Engineer: A phenylalanine on a target loop lies amid the side chains of this nanobody. The target is a DUF4262 domain-containing protein from Sphingomonadaceae, possibly just one domain of it.

Target sequence: MRSMPVSALYTIGNARLGLPELLIIGNFAPPLMASVLNEVGRRMRQADQVPDRDIDIGGAFPIRPRLAGATSRSACTNQVGRFLGHEEYAVVQLLLPDPMGLYPGEAGCDPRYDVPRP

Starting nanobody: QVQLVESGGGLVQPGGSLRLSCAASGFTISDYIMGWYRQAPGKQRELVARFLSPSRTGYADSVKGRFTISGDNAKNTVYLQMNSLKPEDTAVYYCNADRSRYDDDGDGADYWGQGTQVTVSS

Co-folded model of the target and the binder:
């Protein structure tokens, strides 16, 4: 069994706009994670729409949004609930593809990219 | 009505070449991540190659340098050029079209072809 680093980076504040908070899980370079969150967040706020399809920000394959389950709020984004004072917000996980274009959960995905999907 | 129809499989000697075609109807291939998978007897289906655009492709390590995936938007068709074929490339090859949907699984692979047999044997 491979030990998965429990690293996550997420946004705080989109929920006040009626939009989901964005979440990346994985041991990726912090500048990469921040850049993806910021660019997708900017597009989401401009469009005033939840990301619901592959998002092409210029990488080899698109970023894939996934609506996160209820447990992700307590496990991955707990500072959002503290900021808001409640747990009534959605989280969209942004899945980063491996070099072959495989996403977390797909058979054969590179273990470095095959992160949890709470 | 969506269809993916594979063709171009057959029997070939080691070191030979084949070109597989996947003709799509009912959707536009440029809207999907297109791919080729294969399944050898007694083994699980595995990804061979993925194609989003000519500069955005991915390959399994076992085929890198020997196989080339490409697309022709005018014909709505994806190809797999297979060179330097080996006995271990023997499998049924399946075309796949993958598009993210707003659901919690992100399963991807929305459409599959029926497959075309490739046999590499002397």
């Amino acid at each position: 069994m491979r030990s998965m680093p429990v690293s996550a980076l997420y946004t705080i504040g989109n929920a006040r706009l009626g939009l989901p908070e964005l979440l990346i899980i994985g041991n990726f370079a912090p500048p990469l994670m921040a850049s993806v969150l910021n660019e997708v967040g900017r597009r989401m706020r401009q469009a005033d729409q939840v990301p619901d399809r592959d998002i092409d920000i210029g990488g080899a394959f698109p970023i894939r949004p996934r609506l996160a389950g209820a447990t992700s709020r307590s496990a991955c984004t707990n500072q959002v609930g503290r900021f808001l004072g409640h747990e009534e917000y959605a989280v969209v996980q942004l899945l980063l593809p491996d070099p072959m274009g495989l996403y977390p959960g797909e058979a054969g995905c590179d273990p470095r990219y095959d992160v949890p999907r709470p | 009505q969506v269809q993916l129809v594979e063709s171009g499989g057959g029997l070939v000697q080691p070191g030979g070449s084949l070109r597989l075609s996947c003709a799509a109807s009912g959707f536009t291939i440029s809207d999907y991540i297109m791919g080729w998978y294969r399944q050898a007897p007694g083994k699980q289906r595995e990804l061979v190659a993925r194609f989003l655009s000519p500069s955005r492709t991915g390959y399994a390590d076992s085929v890198k340098g020997r196989f080339t995936i490409s697309g022709d938007n005018a014909k709505n068709t994806v190809y797999l050029q297979m060179n330097s074929l080996k006995p271990e490339d023997t499998a049924v090859y399946y075309c796949n079209a993958d598009r993210s949907r707003y659901d919690d699984d992100g399963d991807g692979a929305d459409y599959w072809g029926q497959g075309t047999q490739v046999t590499v044997s002397s």

How do they meet?

Analyst: That phenylalanine is the target's F61, contacted by the binder's I33, R50 and L52, with each chain numbered sequentially. The binder's CDR3 lies along a charged stretch that includes the target's D52, R53 and R64. All structures and binding outcomes here are computed estimates, and none has been measured.

Engineer: Call the best design so far the template. What does D98N in CDR3 do?

Analyst: It is predicted to boost binding and becomes the template. The aspartate forms a salt bridge with the target's R64 but sits near the negative E106. Asparagine still hydrogen bonds to R64, and relief from that repulsion probably outweighs the lost bridge. The binder's Y102 also gives up a backbone hydrogen bond to the target's D52.

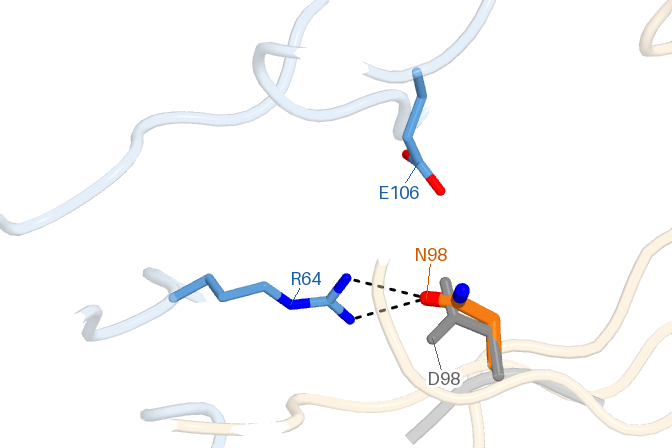
D98N beside the target's R64 and E106, with the old side chain gray, the new one orange and target residues blue. Here and below, any dashes link polar atoms that lie close in one sampled model; the discussion ignores those that don't recur across predictions.

Engineer: What about S100F, in the same loop?

Analyst: It comes out far behind in the prediction. Serine rests against the target's R53 and R64, with a backbone hydrogen bond to D54. Phenylalanine keeps these and also reaches D52, D54 and P65 with its bulk. A nonpolar ring may suit these charged surroundings poorly, though the contacts alone don't explain the drop.

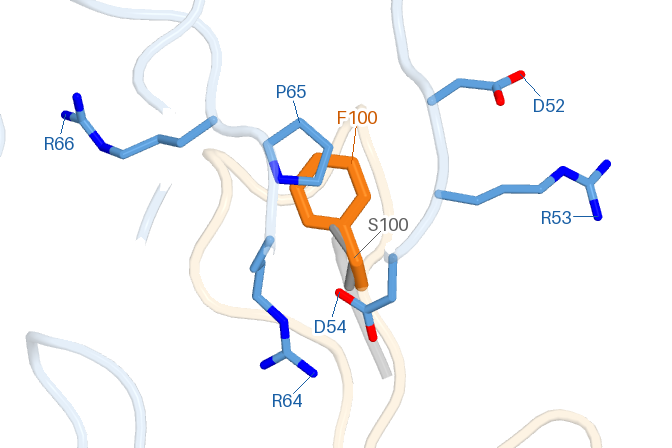
S100F with the target's D52, R53, D54, R64, P65 and R66.

Engineer: And lengthening the amide with N98Q?

Analyst: Expect a much weaker binder. Glutamine keeps the hydrogen bond to the target's R64 and adds one to E106, while the binder's R56 loses its bond to the A60 backbone. The extra length may shift how the binder sits, so N98 stays.

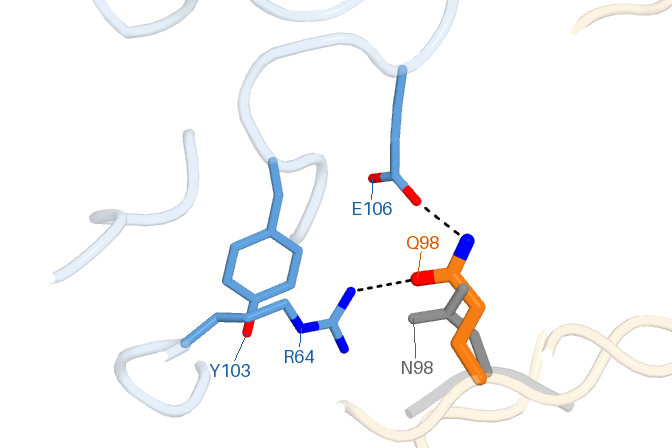
N98Q near the target's R64, Y103 and E106.

Engineer: How does R50Q in CDR2 fare?

Analyst: It is predicted to diminish binding sharply. The arginine lies against the target's F61 and G101, hydrogen bonds to the G101 backbone and forms a salt bridge with E106. With glutamine, the binder has no reliable placement. A shorter, neutral side chain presumably cannot tie those residues together.

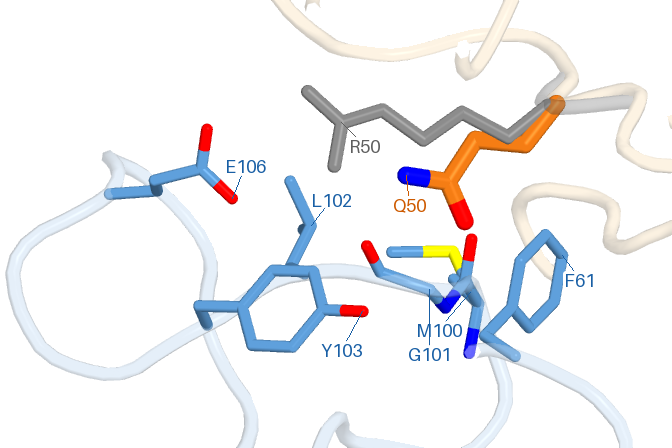
R50Q laid onto the earlier design's pose, with the target's F61, M100 to Y103, and E106.

Engineer: What happens with Y102T in CDR3?

Analyst: Predicted binding is about the same, so the template stands. Tyrosine spreads over the target's V50, D52, P65, R66, L67 and V92, whereas threonine only grazes D52 and R53. The contacts don't explain why losing so much packing costs so little.

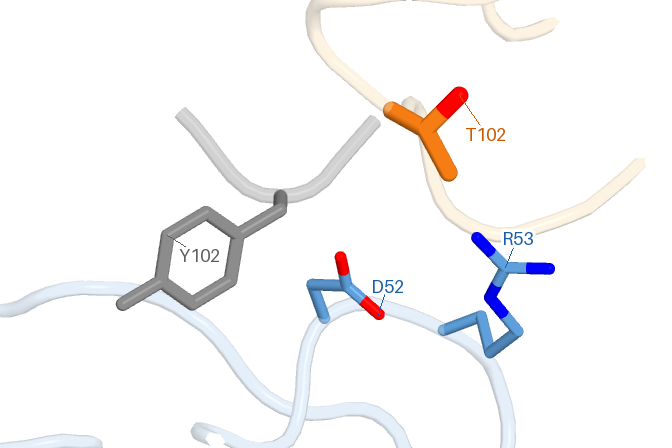
Y102T by the target's D52 and R53, with the old binder laid onto the new pose.

Engineer: And G58D in CDR2?

Analyst: That design falls far behind in the prediction. Glycine just brushes the target's F61, P99 and M100, and with aspartate no dependable pose emerges. There may be little room for a side chain here, and these nonpolar neighbours offer nothing to a charge.

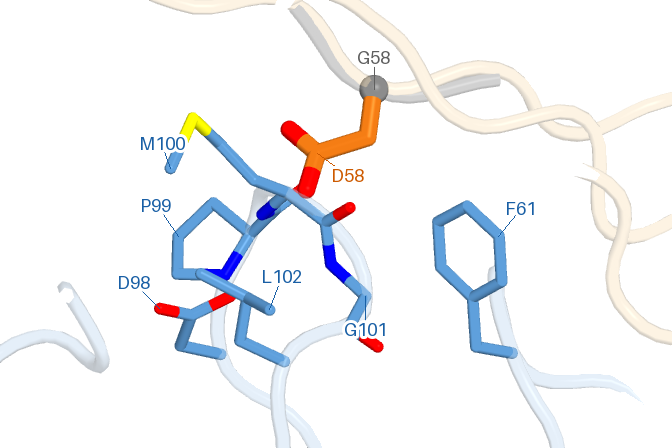
G58D laid onto the earlier design's pose, with the target's F61 and D98 to L102.

Engineer: Suppose L52T in CDR2 comes together with D104T in CDR3.

Analyst: The pair comes out ahead in the prediction, and both mutations enter the template. Threonine at 52 meets the target's F61, as leucine does. D104 has no lasting target contact, while T104 lightly touches L67, and the binder's R56 loses its bond to the A60 backbone. Removing an unpaired charge might help, but neither mutation can be credited alone.

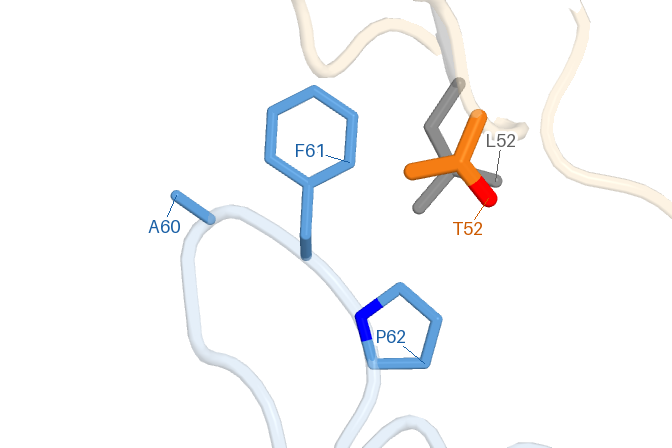
L52T beside the target's A60, F61 and P62.

Engineer: What about N98S with D107N, both in CDR3?

Analyst: This is expected to be a weaker binder. Serine preserves the hydrogen bond to the target's R64, but N107 trades the aspartate's salt bridge with R117 for a faint touch. The binder's Y102 also slips off P65 and R66. The lost bridge is a plausible cause, although the serine may share the blame.

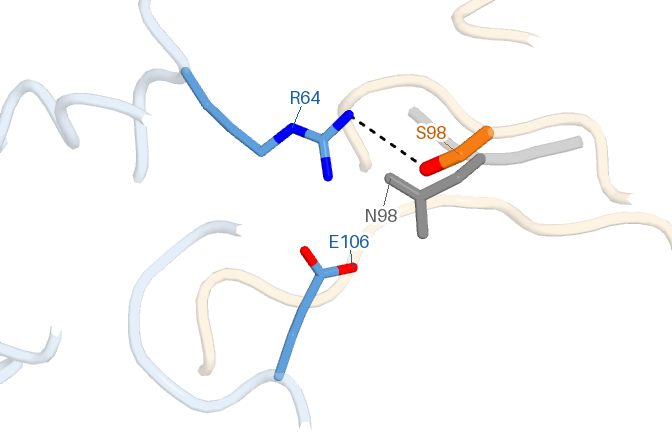
N98S with the target's R64 and E106.

Engineer: Back in CDR2, how does G58V do?

Analyst: Predicted binding is greatly diminished. Valine presses against the target's F61 and M100, which glycine only skims. Elsewhere, the binder's N98 gains a hydrogen bond to E106 and its D105 a salt bridge with R66. Since a nonpolar side chain also does badly here, I infer that the position needs glycine's small size or backbone freedom.

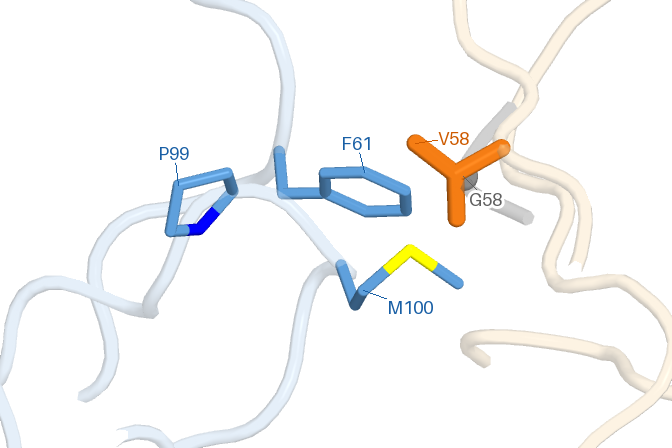
G58V against the target's F61, P99 and M100.

Engineer: And T52F, in that loop too?

Analyst: This one is expected to be a stronger binder, and F52 joins the template. Threonine meets only the target's F61, while phenylalanine covers D56, F61 and P62. Aromatic rings sit well against each other and against proline, so fuller coverage of this loop probably accounts for the gain.

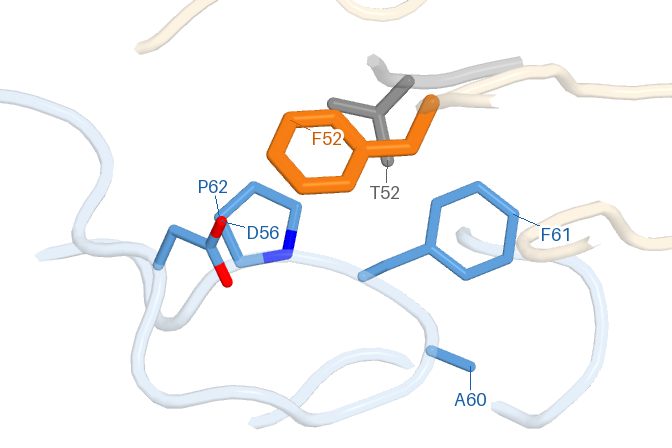
T52F with the target's D56, A60, F61 and P62.

Engineer: What does T57E in CDR2 bring?

Analyst: The prediction hardly moves, and T57 stays. Threonine grazes the target's F61, and glutamate grazes F61 and P99 without finding a charged partner. The position seems peripheral enough to accept either.

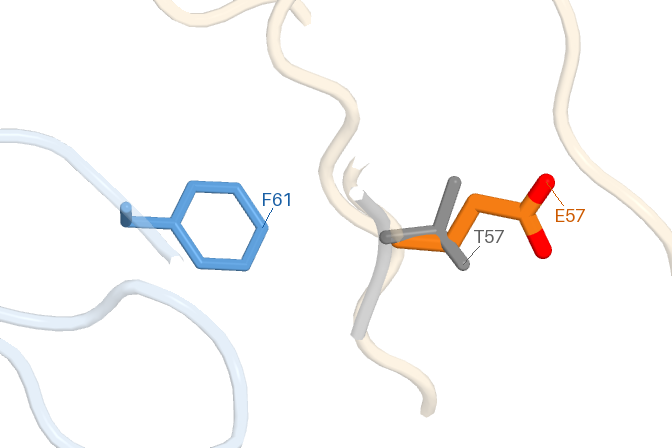
T57E near the target's F61.

Engineer: How about R50S and G58L together in CDR2?

Analyst: They are predicted to diminish binding severely, and the complex has no trustworthy arrangement. Serine cannot reproduce arginine's links to the target's G101 and E106, and leucine adds bulk where glycine skims F61, P99 and M100. Given the single mutations at these positions, either could be enough.

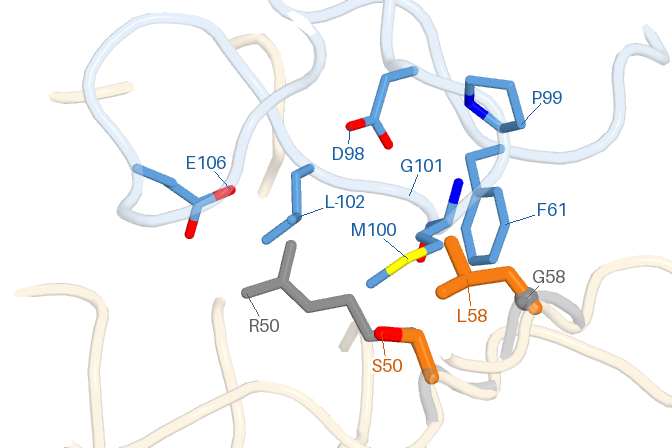
R50S and G58L laid onto the earlier design's pose, with the target's F61, D98 to L102, and E106.

Engineer: And R99K in CDR3?

Analyst: It comes out level with the template in the prediction, so R99 remains. Both side chains are positive and make only glancing contact with the target's D54 and R64. The binder's N98 picks up a hydrogen bond to E106, with no evident benefit.

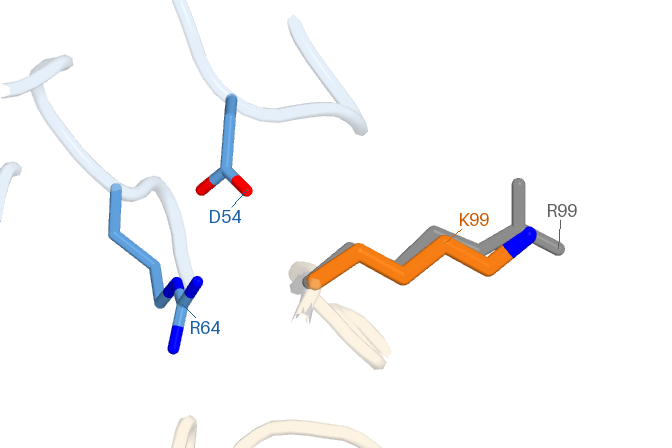
R99K beside the target's D54 and R64.

Engineer: What of its neighbour, with S100Y?

Analyst: Predicted binding is essentially unchanged, and serine stays. Tyrosine keeps the backbone bond to the target's D54 and lies against D52, R53, D54 and P65, giving up serine's contact with R64. The binder's D105 gains a salt bridge with R66, while its Y102 leaves D52, P65 and R66, so gains and losses may cancel. The hydroxyl might suit this polar patch better than a bare phenyl ring, but the template has changed since S100F, which clouds that comparison.

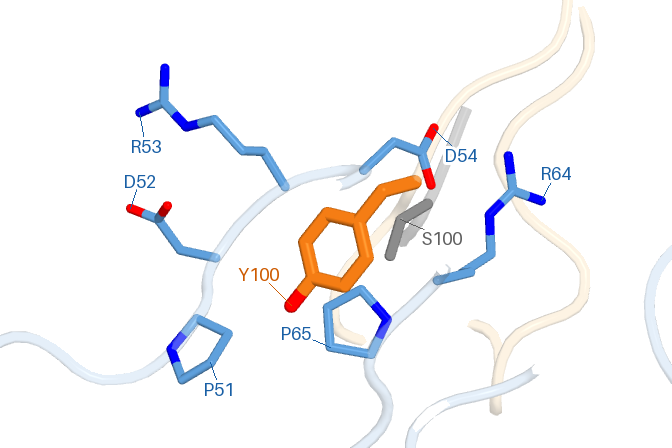
S100Y with the target's P51 to D54, R64 and P65.

Engineer: How does F52P in CDR2 turn out?

Analyst: It trails far behind in the prediction. Proline retains contact with the target's F61 but loses D56 and P62, and the binder's I33 comes away from F61. Besides covering less surface, proline may distort the CDR2 backbone.

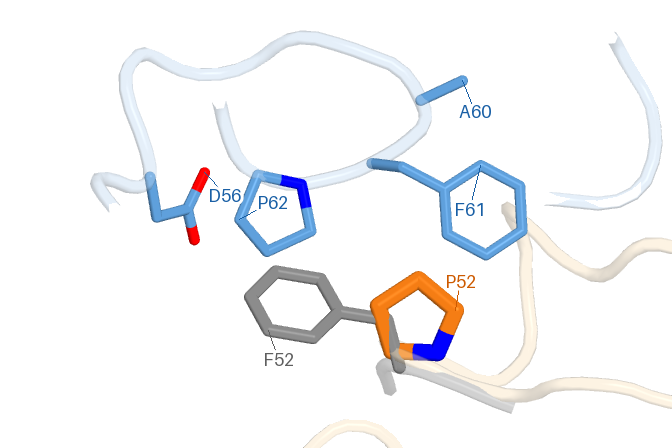
F52P by the target's D56, A60, F61 and P62.

Engineer: And F52I combined with G58N?

Analyst: A far weaker binder is expected, with no convincing pose. Isoleucine removes the ring that spans the target's D56, F61 and P62, and asparagine adds a side chain where glycine lies close to F61, P99 and M100. The other mutations at 58 make asparagine suspect, but the effects can't be separated.

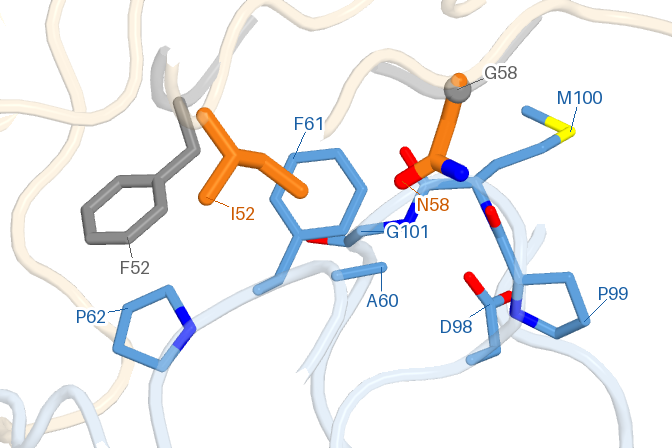
F52I and G58N laid onto the earlier design's pose, with the target's A60 to P62 and D98 to G101.

Engineer: Which design is best overall?

Analyst: The one carrying L52F, D98N and D104T relative to the start. It comes out far ahead of the starting nanobody in the prediction, with a confidently modelled interface.

Its sequence: QVQLVESGGGLVQPGGSLRLSCAASGFTISDYIMGWYRQAPGKQRELVARFFSPSRTGYADSVKGRFTISGDNAKNTVYLQMNSLKPEDTAVYYCNANRSRYDTDGDGADYWGQGTQVTVSS

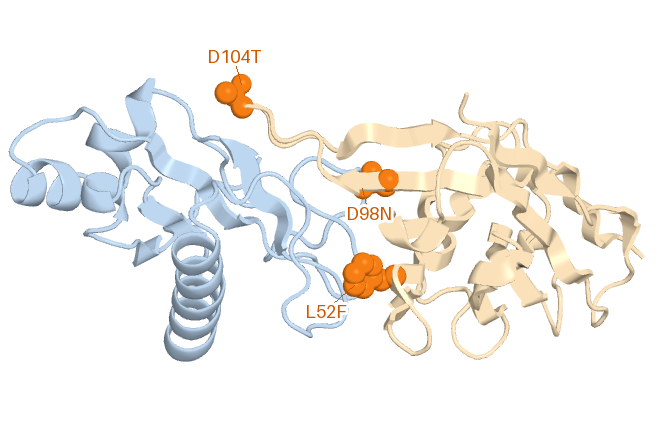
The whole final complex, with the target pale blue, the binder pale orange and side chains that differ from the start as orange spheres.

Engineer: So what does this target want from a binder?

Analyst: The predictions favor close cover around the target's F61: an aromatic ring at binder position 52, arginine at 50 reaching G101 and E106, and glycine at 58. The binder's I33 and framework L47 add nonpolar contact, and its R56 pairs with the target's D56, though none of these is varied.

In CDR3, they favor asparagine at 98, a short neutral partner for the target's R64 beside E106. Serine suffices at 100, and aspartate at 107 is probably worth keeping for R117. T104, whose backbone bonds to R66 in the final model, is favored only as part of a paired change. Positions 57, 99 and 102 tolerate the mutations tried. The predictions argue against a side chain at 58, losing arginine at 50, proline at 52, glutamine at 98 and phenylalanine at 100.